A binder for this site had to deal with mixed chemistry: aromatic and aliphatic side chains lay among exposed backbone groups and charges of both signs. Covering a nonpolar surface releases water, but burying a polar group is costly unless it finds a new partner. The target was a translation elongation factor EFTu/EF1A C-terminal domain-containing protein, possibly a single domain of it, and the binder was a nanobody.

Target sequence: MKKIAGVSLYFLTEAEGGQKGLITEDFSTPVVFDVDQDLRFGLWSVVVKLHCKPSELRQAQGELYYLFHDSTEVPHHLLEPGNTFSLKTNRTIAKGRIESIIEK

Starting nanobody: QVQLVESGGALVQPGGSLRLSCAASGFTFSKSFMRWYRQAPGKEREWVAGIDQMGLDQKYEDSVKGRFTISRDDARNTVYLQMNSLKPEDTAVYYCAKLDISGDSVDPDYWGQGTQVTVSS

Co-folded model of the target and the binder:
Amino acid sequence: MKKIAGVSLYFLTEAEGGQKGLITEDFSTPVVFDVDQDLRFGLWSVVVKLHCKPSELRQAQGELYYLFHDSTEVPHHLLEPGNTFSLKTNRTIAKGRIESIIEK
Amino acid sequence: QVQLVESGGALVQPGGSLRLSCAASGFTFSKSFMRWYRQAPGKEREWVAGIDQMGLDQKYEDSVKGRFTISRDDARNTVYLQMNSLKPEDTAVYYCAKLDISGDSVDPDYWGQGTQVTVSS
């Protein structure tokens, strides 16, 4: 089962600890869900596809899916409407919320 | 335009090792997301391992964990699969695949022709 989630995102400023510059293209990073801060289900990368460049308020909407969705260990259950998450490298670059689910 | 050419497949005895290579051309390799799949006779193609564009996230199918290692060499435009402690169950054609995350699909866009690995006494 391949899940694609509709998401809303906020990209942290450098002052808030985010990365230098603004991400304007599709990208991939690890994700940490707020309900799974202990990473009980592992650390997994997601692909984020932006519908548009982020706004002046650093907000964007887009789609998200697990990069390695073919793995039987992918925690697909974390893609659930209402769940909030952080997109992380060595720092938190964005925060988001799952808004909707499309299953394939 | 996009080409993926696997090599390194061979006949080996159980417990042996092989390193598969996938030479890539026709795209910006350093921005690519690469995967290995395999297909045994009469079975569906299955995912084996994947690596992100920076080589920082590597994931493996459960049956190969601890035995297989995926890696990439961006200077040579090549992804590797180091296969240790090979078992007869690993016998398959191994395919290199590329995902373009800017594309419309969540599945790989391009596939190589495959390389045969046979593990038999």
């Amino acid at each position: 089962m391949k899940k694609i989630a509709g998401v809303s995102l906020y990209f942290l400023t450098e002052a808030e600890g985010g990365q230098k510059g603004l991400i304007t293209e599709d990208f991939s990073t690890p994700v940490v869900f707020d309900v799974d801060q202990d990473l009980r289900f592992g650390l997994w990368s997601v692909v984020v596809k932006l519908h548009c460049k982020p706004s002046e308020l650093r907000q964007a909407q887009g789609e998200l899916y697990y990069l390695f969705h073919d793995s039987t260990e992918v925690p697909h259950h974390l893609l659930e409407p209402g769940n909030t998450f952080s997109l992380k490298t060595n720092r938190t670059i964005a925060k988001g919320r799952i808004e909707s689910i499309i299953e394939k | 335009q996009v080409q993926l050419v696997e090599s390194g497949g061979a006949l080996v005895q159980p417990g042996g090792s092989l390193r598969l290579s996938c030479a890539a051309s026709g795209f910006t390799f350093s921005k690519s997301f690469m995967r290995w799949y395999r297909q045994a006779p009469g079975k569906e193609r299955e995912w084996v391992a994947g690596i992100d564009q920076m080589g920082l996230d590597q994931k493996y199918e459960d049956s190969v964990k601890g035995r297989f290692t995926i890696s990439r060499d961006d200077a040579r435009n090549t992804v590797y699969l180091q296969m240790n402690s090979l078992k007869p169950e690993d016998t398959a054609v191994y395919y290199c695949a590329k995902l373009d995350i800017s594309g419309d699909s969540v599945d790989p866009d391009y596939w190589g022709q495959g390389t045969q690995v046979t593990v038999s006494s």

All structures, and all verdicts on whether binding rose, fell or held, came from computation rather than measurement. Residues are numbered sequentially along each chain, not by an antibody scheme.

At the start, the nanobody's first binding loop, CDR1, met target Ser28, Leu67 and Asp70. CDR2 lay against target Leu43, Trp44, Ser45 and Phe68, while CDR3 reached residues including Lys2, Phe27, Val47, Lys49 and His69. The framework touched the target loop running from Phe68 to Glu73.

## Round 1: Ser105Asp

Ser105Asp replaced a CDR3 serine that only grazed target Tyr65. Predicted affinity decreased sharply, and the variant could not be placed reliably on the target. A carboxylate is harder to strip of water than a hydroxyl, which may have mattered even at so light a contact.

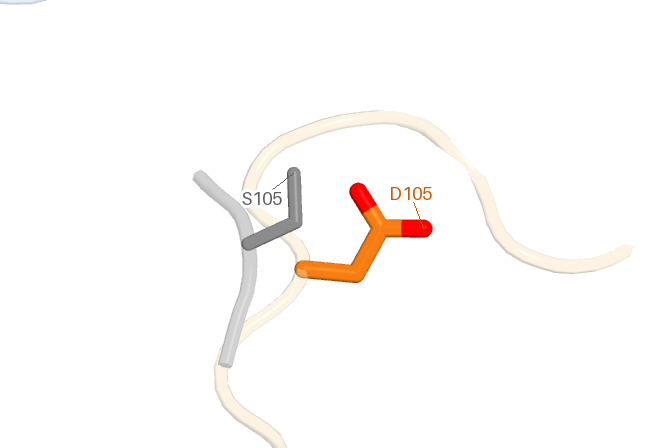
Ser105Asp, with the old side chain gray and the new one orange; target residues, blue in other close-ups, are too distant to be drawn. The close-ups each come from a single predicted structure, whose polar contacts are dashed; the text follows the consensus of the predictions, so the two can differ.

## Round 2: Asp57Leu/Leu99Asn

In CDR2, Asp57 hydrogen-bonded to the backbone and side chain of target Ser45 and rested against Phe68. In CDR3, Leu99 brushed target Tyr65 and Leu67. The predicted effect of Asp57Leu/Leu99Asn was negative. No dependable binding geometry emerged. Leucine cannot make the aspartate's hydrogen bonds, although either substitution could have been responsible.

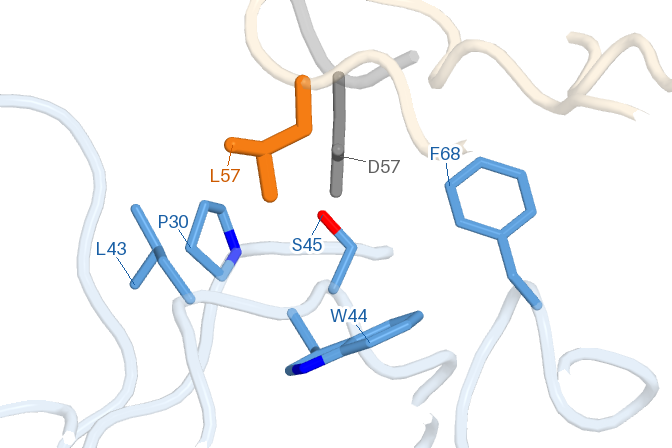
Asp57Leu, with target Pro30, Leu43, Trp44, Ser45 and Phe68.

## Round 3: Gly103Glu

Gly103Glu added a side chain to a CDR3 residue whose backbone hydrogen-bonded to target Lys49. By the model, the variant was less likely to bind, and its position was uncertain. Glycine permits backbone angles that glutamate disfavors, so the loop may have lost a useful shape.

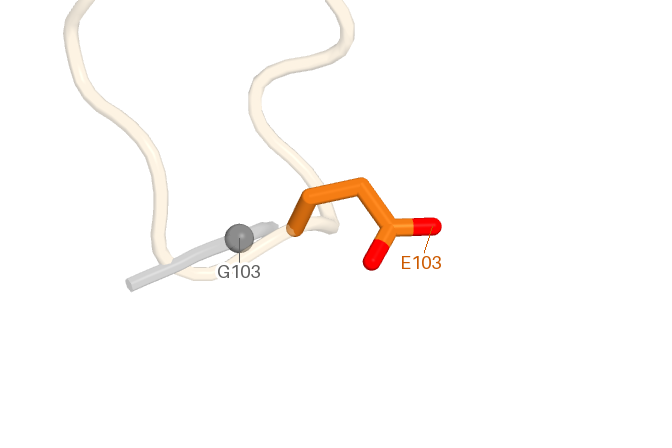
Gly103Glu, with no target residue near enough to draw.

## Round 4: Met54Tyr/Gln58Lys

Met54Tyr/Gln58Lys changed two CDR2 residues that had no consistent contact with the target. The pair was computed to be favorable, and this variant replaced the start as the best design so far.

Tyr54 lay against target Thr29, Pro30 and Thr89, while Lys58 found no lasting partner. The nanobody shifted: its Asp52 gained a hydrogen bond to target Ser45, its Leu56 met Pro30, and its Asp57 met Trp44. In exchange, binder Arg35 and Tyr37 lost hydrogen bonds to the target's Leu67 backbone and Asp70, respectively, and binder Trp47 left Phe68. Aromatic rings stack well on proline, a plausible source of the gain, but this round did not separate the substitutions.

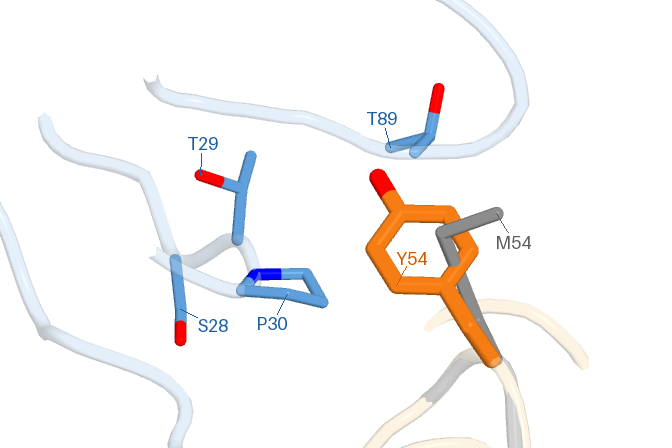
Met54Tyr, with the old binder laid onto the new pose, beside target Ser28, Thr29, Pro30 and Thr89.

## Round 5: Ser105Asp

Ser105Asp was tried in the shifted design, where the serine lightly touched target Lys2 and Tyr65. The predicted effect was strongly negative. Asp105 kept only a faint contact with Lys2, and binder Val106 lost its packing against target Leu67. With no salt bridge formed, the charge probably went uncompensated.

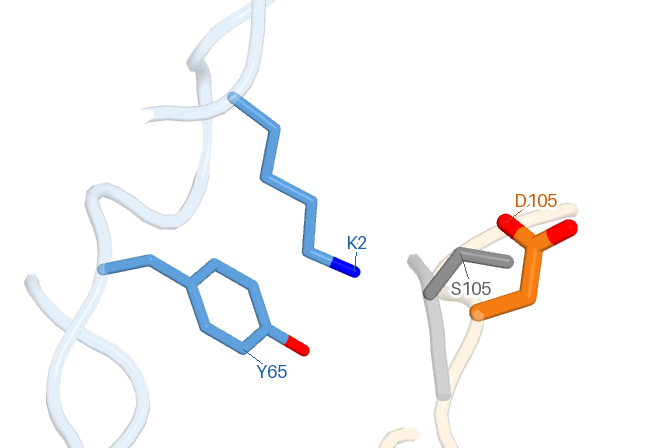
Ser105Asp near target Lys2 and Tyr65.

## Round 6: Asp57Glu/Ile101Ser

Binder Asp57 now sat against target Trp44, Ser45 and Phe68, hydrogen-bonding to the Ser45 backbone. In CDR3, Ile101 covered target Phe27 and Val47, and its backbone bonded to Lys49. With Asp57Glu/Ile101Ser, predicted affinity fell steeply and no reliable complex was obtained. The longer acid may have overshot its partner, or the serine may have left a nonpolar patch uncovered.

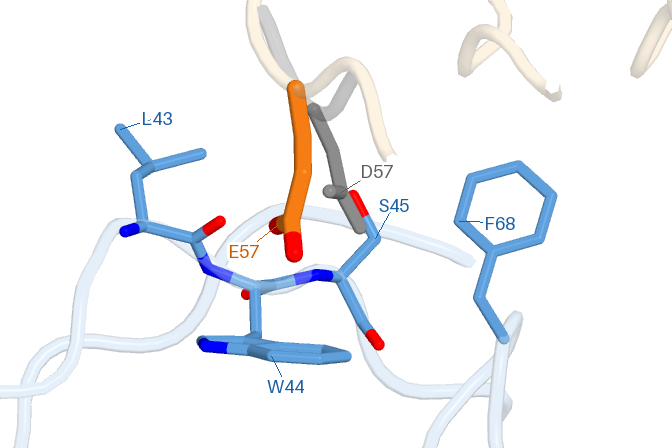
Asp57Glu, with the variant laid onto the earlier design's pose, among target Leu43, Trp44, Ser45 and Phe68.

## Round 7: Lys59Met

Lys59Met altered a CDR2 lysine that lay along target Trp44 and Phe68 and hydrogen-bonded to the Leu43 backbone. It was computed to be highly unfavorable, leaving the binding geometry unresolved. Methionine retains a long, flexible chain, so the missing ammonium group was the likely cause. That group can both donate hydrogen bonds and attract aromatic faces.

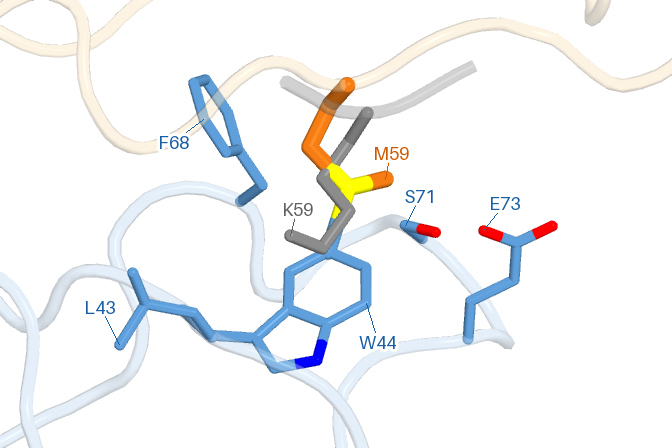
Lys59Met, with target Leu43, Trp44, Phe68, Ser71 and Glu73.

## Round 8: Leu99Met

Leu99Met exchanged one nonpolar side chain for another at a CDR3 position that just reached target Phe68. The model rated the variant far less likely to bind and gave it no trustworthy placement. So marginal a contact did not explain the size of the loss.

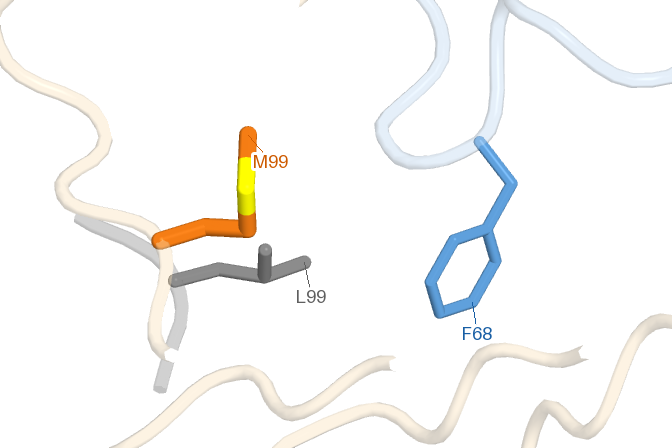
Leu99Met beside target Phe68.

## Round 9: Leu56Phe/Ser105Asp

Leu56Phe/Ser105Asp enlarged the CDR2 leucine resting on target Pro30 and put a charge in place of the serine near target Lys2 and Tyr65. Predicted affinity decreased greatly, with no well-defined complex. Ser105Asp alone had been similarly damaging, so little could be inferred about the phenylalanine.

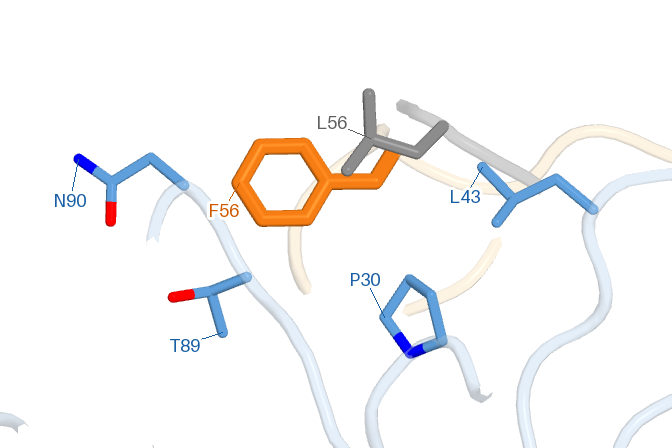
Leu56Phe, with target Pro30, Leu43, Thr89 and Asn90.

## Round 10: Tyr54Gly

Tyr54Gly removed the CDR2 ring that contacted target Thr29, Pro30 and Thr89. The predicted effect was negative. Glycine made no stable contact, and the nanobody shifted again: its Arg35, Tyr37 and Trp47 recovered the contacts lost in round 4, while Asp52, Leu56 and Asp57 gave up those gained. Since Lys58 was still present, the tyrosine appeared to be what held the newer arrangement.

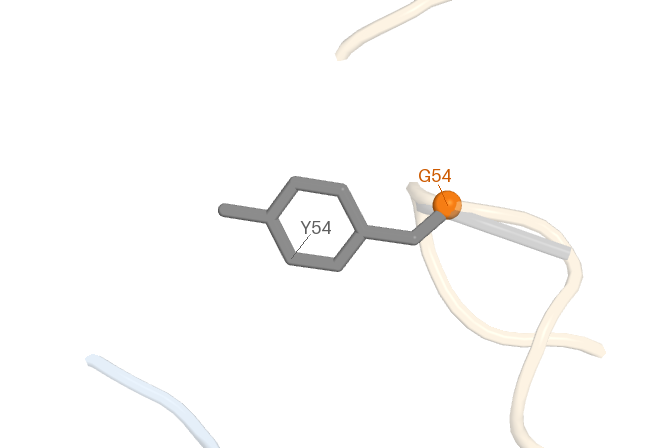
Tyr54Gly, with the old binder laid onto the new pose and no target residue close enough to show.

## Round 11: Asp107Thr

Asp107Thr neutralized a CDR3 residue that originally formed a salt bridge with target Lys2 and lay near Asp70, but by now had no regular partner. Predicted affinity increased, and the substitution was carried forward. Thr107 also lacked a lasting contact, while binder Leu56 picked up one with target Leu43. Reduced repulsion from Asp70 was possible, but the contacts offered no clear explanation.

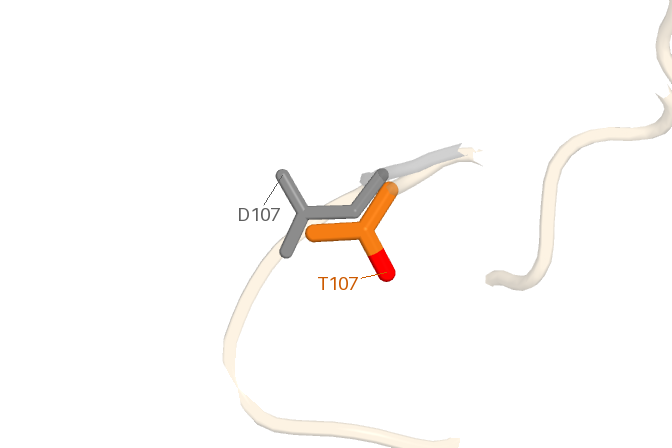
Asp107Thr, with no target residue within drawing distance.

## Round 12: Phe33Pro

Phe33Pro replaced a CDR1 aromatic ring that leaned on target Ser28 and Leu67. By the model, this variant was more likely to bind, and it became the best design so far. Pro33 kept only the Leu67 contact, and framework residues Trp47 and Asp62 parted from target Ser71 and Thr72, respectively. The benefit may have come from a stiffer backbone or less crowding, since no contact was added.

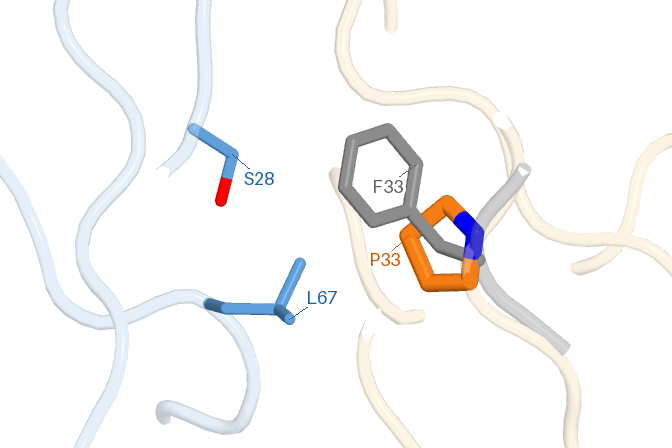
Phe33Pro next to target Ser28 and Leu67.

## Round 13: Leu56Tyr/Lys59Phe

Leu56Tyr/Lys59Phe put two aromatic rings into CDR2. The leucine had touched target Pro30, and the lysine had engaged Trp44, Phe68 and the Leu43 backbone. The combination was computed to be very unfavorable, and no convincing pose was found. Like methionine, phenylalanine could not supply the lysine's hydrogen bond, though this round alone could not assign the loss.

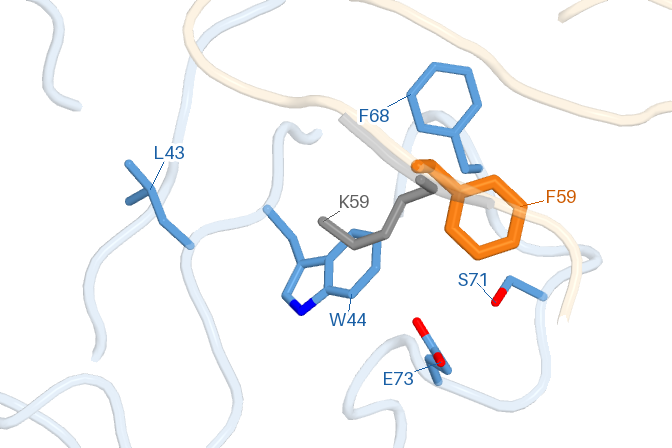
Lys59Phe among target Leu43, Trp44, Phe68, Ser71 and Glu73.

## Round 14: Arg35Asn

Arg35Asn shortened a CDR1 side chain that lay against target Phe68 and formed a salt bridge with Asp70. A large decrease in predicted affinity followed. Asn35 merely skimmed Phe68. Binder Trp47 settled against target Phe68, Asp70 and Ser71, but binder Leu56 left Pro30 and binder Ser102 lost its backbone hydrogen bond to Lys49. The added packing apparently could not make up for these losses and the broken charge pair.

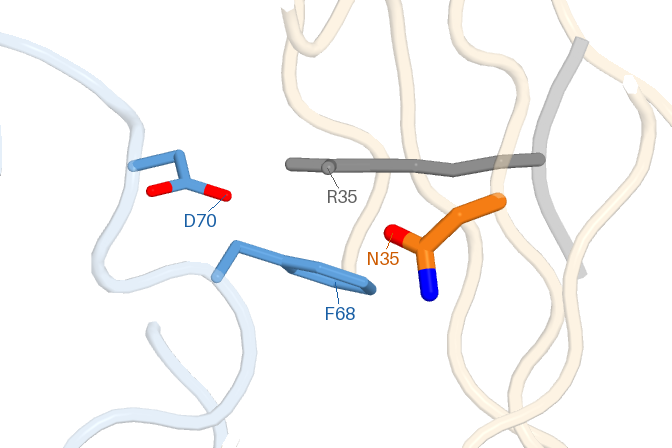
Arg35Asn, with target Phe68 and Asp70.

## Round 15: Leu56Ile/Val106Thr

Leu56Ile/Val106Thr changed the leucine on target Pro30 and a CDR3 valine nestled against target Phe68, His69 and Asp70. The predicted effect was large and negative. Ile56 touched Pro30 and Leu43, Thr106 touched Lys2 and His69, and binder Trp47 regained Ser71. Trading a methyl for a hydroxyl may have loosened the fit against Phe68 and Asp70, but neither substitution was tested alone.

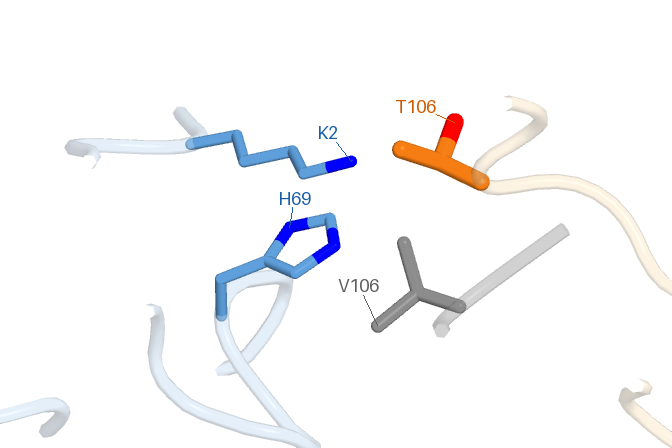
Val106Thr, with the old binder laid onto the new pose, near target Lys2 and His69.

## Round 16: Leu56Tyr

Leu56Tyr, now on its own, replaced the CDR2 leucine contacting target Pro30. Predicted affinity was essentially unchanged, and leucine was retained. Tyr56 reached target Leu43 and Thr89 as well as Pro30, so broader contact brought no evident reward. This tolerance pointed to Lys59Phe as the likely cause of the loss in round 13.

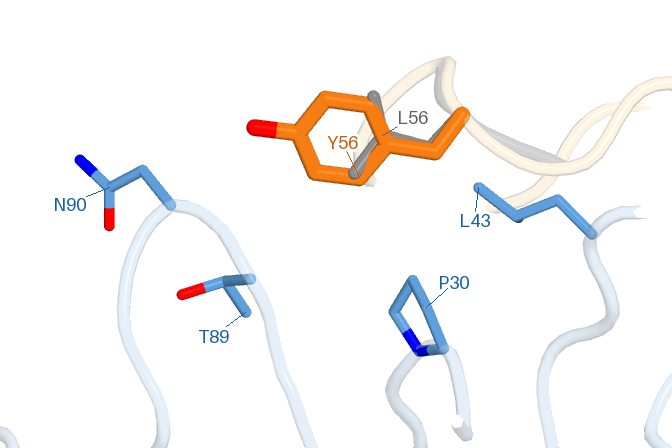
Leu56Tyr beside target Pro30, Leu43, Thr89 and Asn90.

## Round 17: Ser102Asn

Ser102Asn altered a CDR3 residue whose backbone hydrogen-bonded to target Lys49. It was computed to be about neutral and was not kept. Asn102 made the same bond, presumably because this main-chain interaction depended little on which small polar side chain was attached.

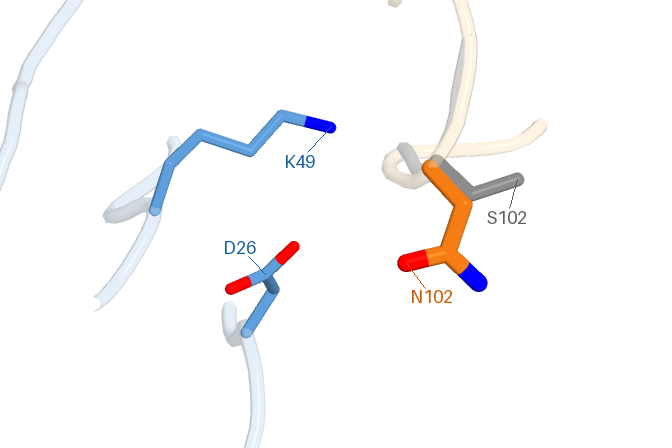
Ser102Asn, with target Asp26 and Lys49.

## The final design and what the predictions favored

The best design overall came from round 12 and carried Phe33Pro/Met54Tyr/Gln58Lys/Asp107Thr. By the model, it was far more likely to bind than the start, and its interface was predicted with confidence.

Final nanobody: QVQLVESGGALVQPGGSLRLSCAASGFTFSKSPMRWYRQAPGKEREWVAGIDQYGLDKKYEDSVKGRFTISRDDARNTVYLQMNSLKPEDTAVYYCAKLDISGDSVTPDYWGQGTQVTVSS

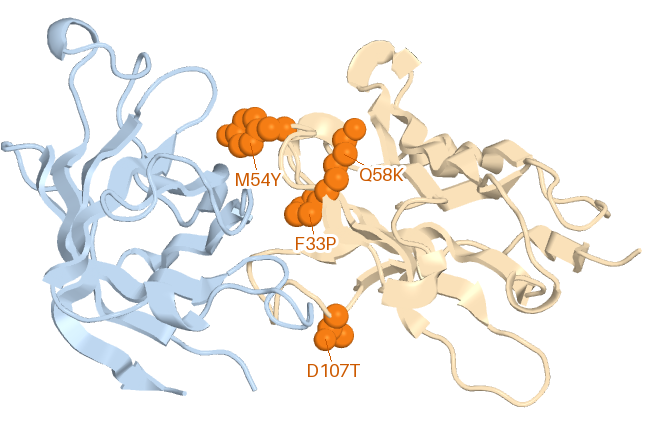
The whole final complex, with the target pale blue, the binder pale orange and the side chains that differ from the start as orange spheres.

The clearest predicted preferences were for binder tyrosine at 54 against target Pro30, lysine at 59 across Trp44 and Phe68 to the Leu43 backbone, and arginine at 35 paired with Asp70. Proline was favored over phenylalanine at 33, threonine over aspartate at 107, and leucine over methionine at 99. Paired substitutions suggested, less firmly, keeping a short acid at 57 for target Ser45 and nonpolar branched side chains at 101 and 106. Binder Asp52, Lys65 and Asp104 made polar contacts with target Ser45, Glu73 and Lys2, respectively, but were never varied.

The predictions left room for tyrosine at binder position 56 and asparagine at 102. They favored keeping acids away from 103 and 105, where glycine and serine fitted beside target Tyr65, and they disfavored removing the ring at 54 or the positive charge at 35 or 59.